Q: The target is a Rad60/SUMO-like domain-containing protein from Archaea.

Target sequence: MMIQVEDSRTGKLIKLDVKEHHKIERIVDIILKHMGLLQENRSYTLVLDGKELNPQLTIEDCIHKMGLKENDKLTLWARVVGGAW

Starting nanobody: DVQLVESGGGLVQPGGSLRLSCAASGRTSILAVMGWFRQAPGKEREFIGAIFLRDGIKYYALSEKGRFTISRDNSKNTLYLQMNSLRPEDTAVYYCAASLVEDFREESVDYWGQGTLVTVSS

A: All structures and binding changes discussed here are computational predictions, not experimental observations.

Q: The first trial is I57V+Y59F+E102Y, numbering each chain sequentially. In the binder's CDR2, I57 rests against target H22 and I30, while Y59 contacts target I14, L16 and H34, hydrogen-bonding to the last. In CDR3, E102 forms a salt bridge with target R26. Should these mutations go into affinity maturation?

A: No; they are predicted to undermine binding severely, so the starting sequence remains the working design. No reliable pose emerges. Losing a salt bridge, a hydrogen bond and some hydrophobic bulk could all contribute.

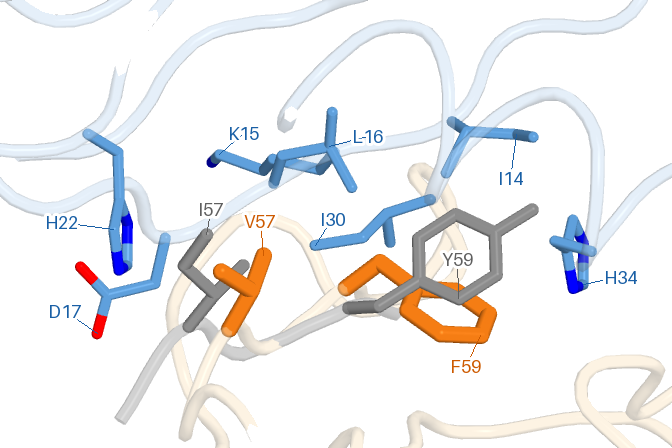
Y59F and I57V near target I14, L16, H22, I30 and H34, with old side chains gray, new ones orange and target residues blue. In every panel, a dashed line is a polar contact in that particular model; some don't hold up in repeat predictions, and the text doesn't count them.

Q: Next is D55N+G56A+Y59V, all in CDR2. D55 lies against target H22, shares a backbone hydrogen bond with it and pairs with target R26. G56 grazes target D17, and Y59 covers target I14, L16 and H34. What is the predicted consequence?

A: Decline, and a steep one. The binding mode is uncertain, but asparagine lacks the charge that suits target R26, and valine probably cannot span the surface that tyrosine covers.

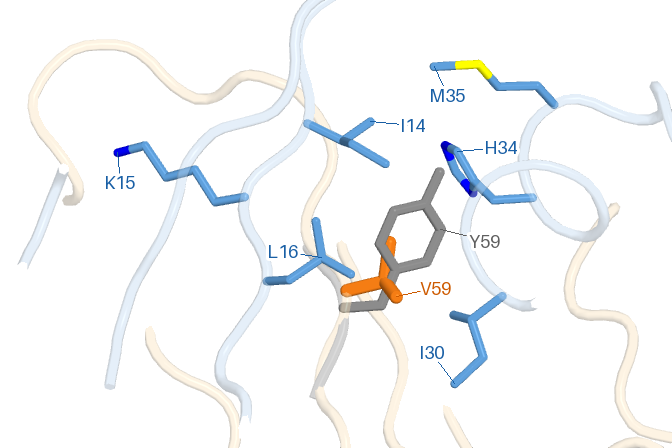
Y59V beside target I14, L16, I30 and H34.

Q: R54D+D55S+K58D also alters CDR2. R54 sits near the like-charged target R26, which D55 pairs with. K58 lies against target D17, their backbones hydrogen-bonded. How would you characterise the outcome?

A: Greatly impaired binding is predicted, with no dependable pose. Any relief from removing R54's positive charge may be outweighed by losing the D55 salt bridge and placing an acid beside target D17.

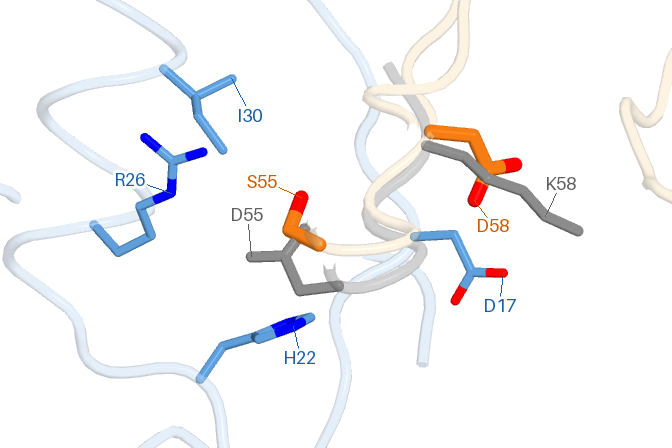
K58D and D55S with target D17, H22, R26 and I30.

Q: R54N+Y59R replaces the arginine near target R26 and the tyrosine on target I14, L16 and H34. Does that make a better or a worse binder?

A: A much worse one, according to the model, which cannot place it with confidence. A charged arginine is plausibly a poor match for that largely hydrophobic patch, though its effect is not separated from that of R54N.

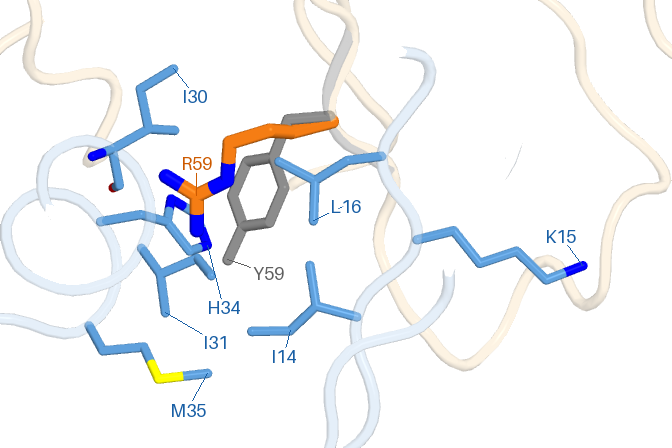
Y59R overlaid on the working design's pose, among target I14, L16, I30, I31 and H34.

Q: R54Q+D55H+Y59S changes both CDR2 residues near target R26, along with the ring contacting target I14, L16 and H34. Is this set worth carrying forward?

A: No; predicted binding falls sharply, and no clear pose results. Histidine cannot supply aspartate's negative charge, and a small, polar serine would likely leave the hydrophobic patch uncovered.

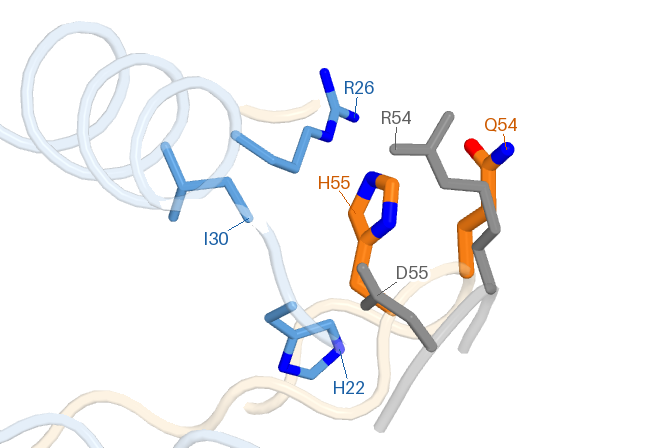
D55H and R54Q near target H22, R26 and I30.

Q: Consider G56H+E102Y+D103L. G56 brushes target D17, while in CDR3 E102 pairs with target R26 and D103 just reaches target K33. Briefly, what happens to binding?

A: A large predicted decline. There is no trustworthy structure to inspect, but removing two acids that face basic target residues probably spoils the charge match.

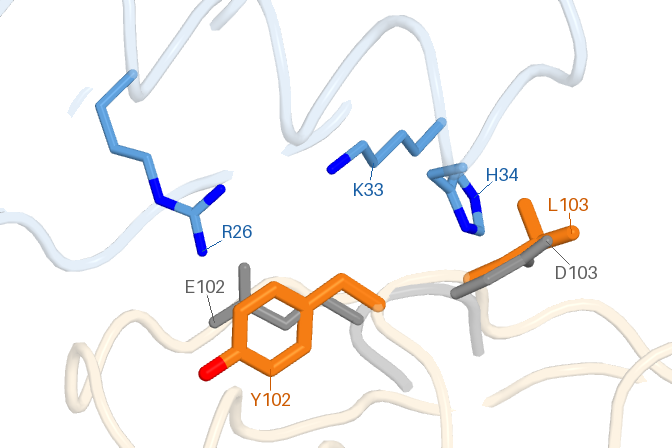
E102Y and D103L beside target R26, K33 and H34.

Q: Y59F+E102R changes the tyrosine hydrogen-bonded to target H34 and the glutamate paired with target R26. Characterise the result.

A: Binding is computed to be severely impaired, and the pose is unresolved. Arginine would turn attraction to target R26 into repulsion, and the missing hydroxyl may add to the cost.

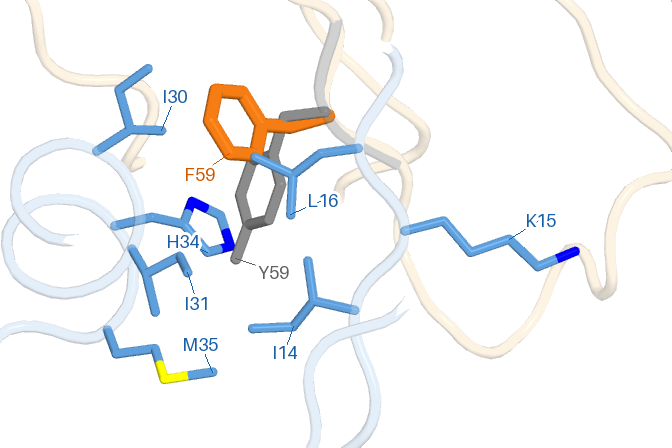
Y59F superimposed on the working design's pose, near target I14, L16, I30, I31 and H34.

Q: In D55E+Y59F, the original aspartate engages target H22 and R26, and the tyrosine target I14, L16 and H34. Better binder or worse?

A: Worse, by prediction. E55 keeps the aspartate's interactions, and F59 keeps the ring contacts but loses the hydrogen bond to target H34. That loss may matter, or the longer acid may fit less comfortably.

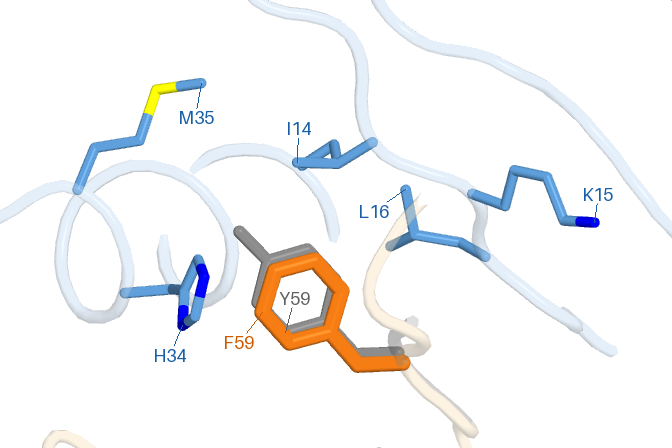
Y59F with target I14, K15, L16, H34 and M35.

Q: V101T+S108D alters two CDR3 residues that have no lasting contact with the target. Should it go into affinity maturation?

A: Yes; it is predicted to boost binding and becomes the working design. Neither new residue contacts the target consistently, so direct contacts do not explain the gain. An effect on loop shape or overall charge is possible.

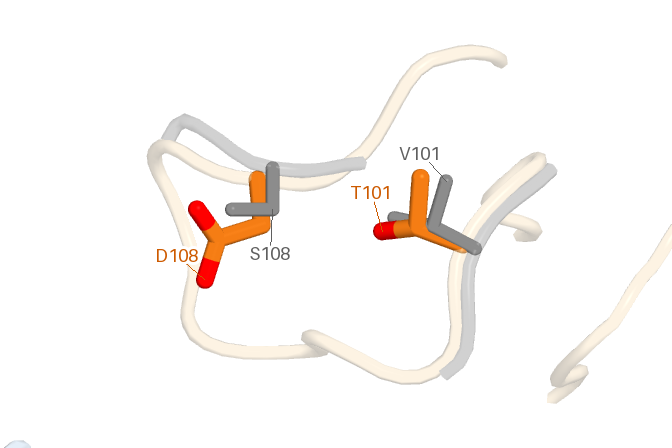
V101T and S108D, with no target residue close enough to be drawn.

Q: On that background comes G56E+I57Y+Y59R. G56 skims target D17, I57 now touches target H22, R26 and I30, and Y59 rests on target L16, I30 and H34. What is the effect?

A: Decline, predicted to be large, with no credible pose. Glutamate may repel target D17, tyrosine may crowd the space isoleucine fills, and arginine again brings charge to a hydrophobic surface.

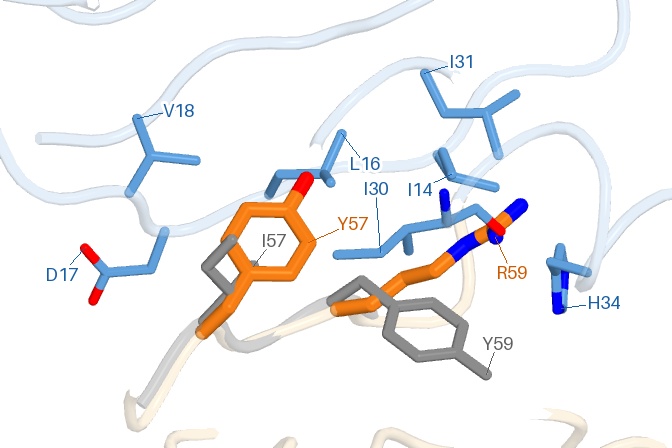
I57Y and Y59R laid onto the working design's pose, near target L16, D17, V18, I30 and H34.

Q: Next is F52L+G56Y+E102D. F52, in CDR2, leans on target I30, and G56 grazes target D17. E102 bridges to target R26 and K33, close to the acidic target D29. How would you characterise this one?

A: Improved binding is predicted, and all three mutations join the working design. L52 still meets target I30, and Y56 only brushes target D17. D102, still near target D29, keeps the R26 salt bridge but merely touches K33. Binder Y59 picks up target I14 and D103 settles against target K33, while I57 loses target R26. These small rearrangements do not single out a cause.

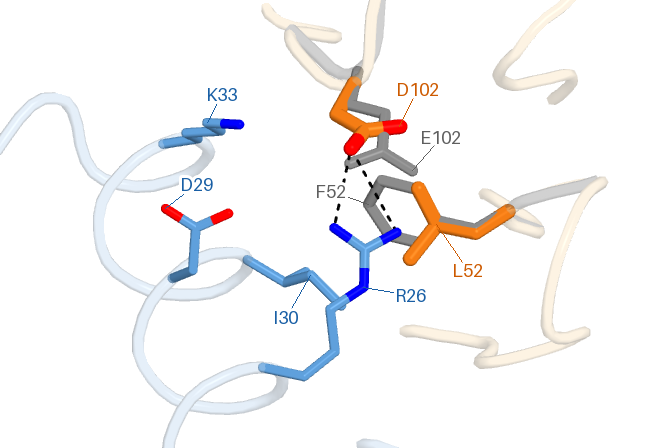
E102D and F52L with target R26, D29, I30 and K33.

Q: D55Q+Y56K+D103Y replaces the aspartate holding target H22 and R26, the tyrosine skimming target D17 and the aspartate against target K33. Is the binder better or worse for it?

A: Far worse, as modelled. Q55 keeps the backbone hydrogen bond to target H22 and touches R26, but the salt bridge is gone. K56 grazes target D17 and K19, Y103 contacts target K33 and L38, and framework Y60 gains target M2. The added contacts apparently cannot offset a more positive binder facing basic residues.

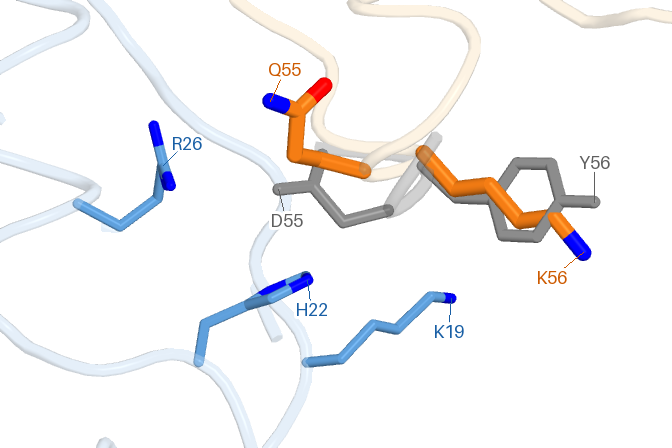
D55Q and Y56K near target K19, H22 and R26.

Q: For Y59P+D103E+R105Y, Y59 currently covers target I14, L16, I30 and H34. In CDR3, D103 meets target K33, and R105 meets target H34 and G36. Should these be taken forward?

A: No; they are expected to weaken binding greatly, and the model settles on no firm pose. Proline removes the aromatic ring and may distort the backbone between binder K58 and Y60, which pairs with a target strand. The CDR3 mutations may also contribute.

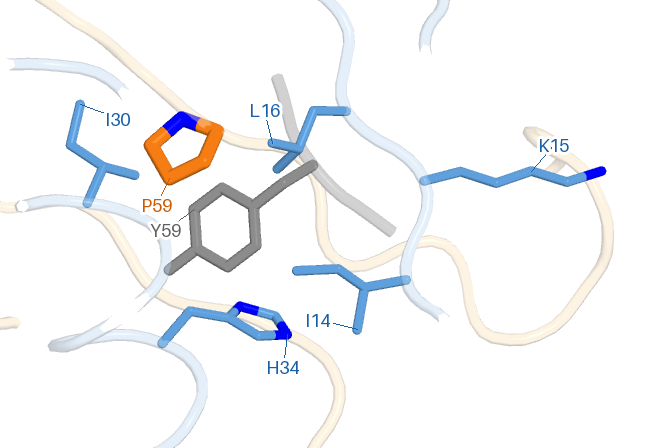
Y59P beside target I14, K15, L16, I30 and H34.

Q: S99F+D102E lies in CDR3. S99 has no persistent target contact, while D102 pairs with target R26, touches K33 and sits near D29. A verdict on the consequence?

A: Improvement, in the prediction, making this the working design. E102 forms salt bridges with both target R26 and K33, plausibly through its longer reach. F99 makes no steady contact, but an indirect contribution cannot be excluded. Binder I57 regains target R26, Y59 trades target I30 for I31, Y60 gains target M2, and D103 loses target K33.

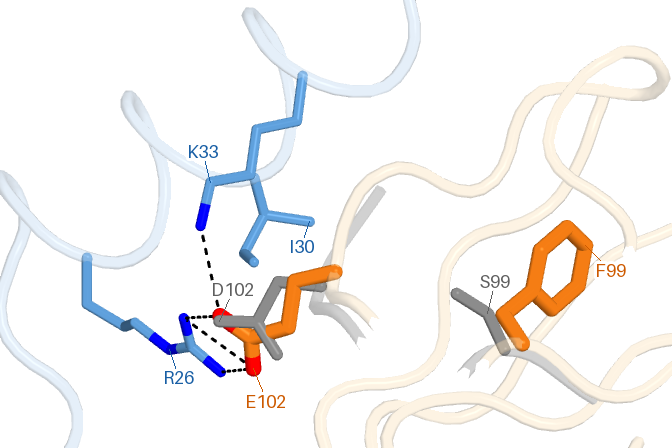
D102E and S99F with target R26, I30 and K33.

Q: Now K58Y+R105D. K58 has both a backbone hydrogen bond and a salt bridge with target D17, and R105 lies against target H34 and G36. Characterise the binding outcome.

A: Strongly impaired, the model predicts. Y58 keeps the backbone bond and contact with target D17 but loses the salt bridge, and D105 no longer engages the target steadily. Binder I57 and Y59 shift their contacts to target I30, and E102 loses its packing against target K33. Either mutation could account for the drop.

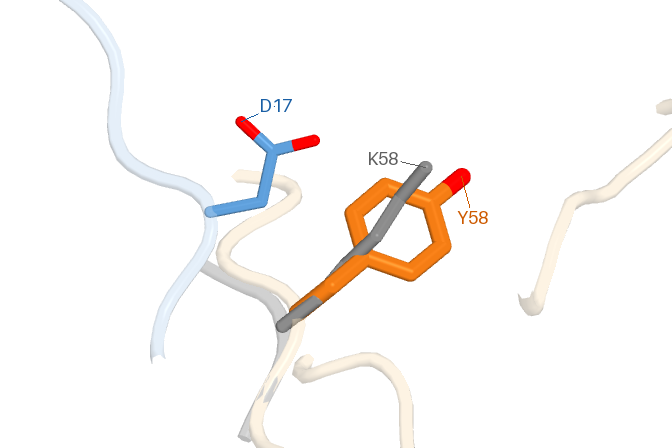
K58Y next to target D17.

Q: D55E+K58N+E102Y changes three salt-bridging residues: D55 pairs with target R26, K58 with target D17, and E102 with target R26 and K33. Does it give a better or a worse binder?

A: A far worse one is predicted, without a reliable pose. E55 preserves its salt bridge in the D55E+Y59F trial, so the charges lost at binder positions 58 and 102 are the likelier causes.

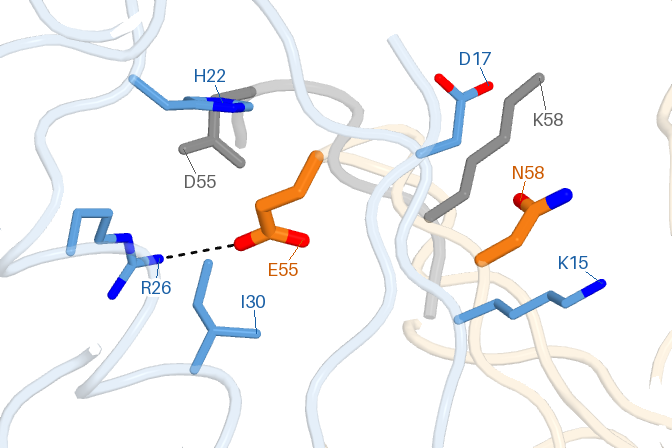
K58N and D55E near target K15, D17, H22, R26 and I30.

Q: Which design ranks highest overall?

A: The one carrying F52L+G56Y+S99F+V101T+S108D, with position 102 back at glutamate. It is predicted to bind far better than the start, with a confidently modelled interface.

Its sequence: DVQLVESGGGLVQPGGSLRLSCAASGRTSILAVMGWFRQAPGKEREFIGAILLRDYIKYYALSEKGRFTISRDNSKNTLYLQMNSLRPEDTAVYYCAAFLTEDFREEDVDYWGQGTLVTVSS

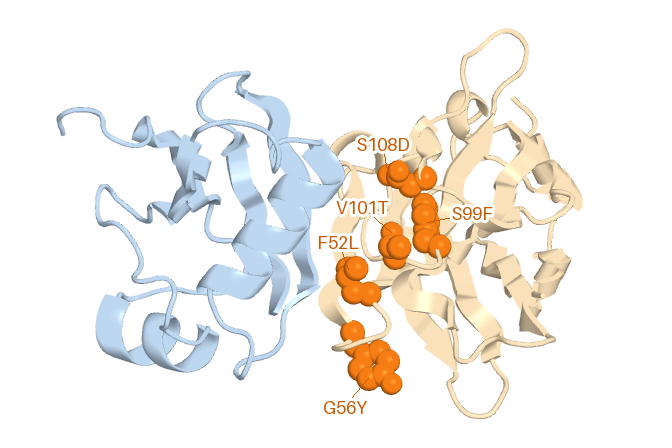
The whole final complex, with the target pale blue, the binder pale orange and side chains that differ from the start as orange spheres.

Q: What does this target want from a binder?

A: The predictions favor matched charges around a hydrophobic centre. Acids at binder positions 55 and 102 face R26 on the target's helix, with glutamate at 102 also bridging to K33. Binder K58 complements target D17, and the backbones of K58 and Y60 pair with the target strand at D17 and K15.

Between strand and helix, they favor tyrosine at binder position 59, against target I14, L16, I31 and H34. Every variant replacing it ranks lower, although always with other mutations present, and its initial hydrogen bond is absent from the best design. Binder L52 and F104 cover target I30, I57 rests on target H22 and R26, and F47, F104 and R105 gather around target H34.

The predictions disfavor sets of mutations that neutralise or reverse the salt-bridging charges, or put a small, charged or backbone-distorting residue at 59. The favored combinations preserve those features while varying peripheral positions and making conservative swaps at the interface.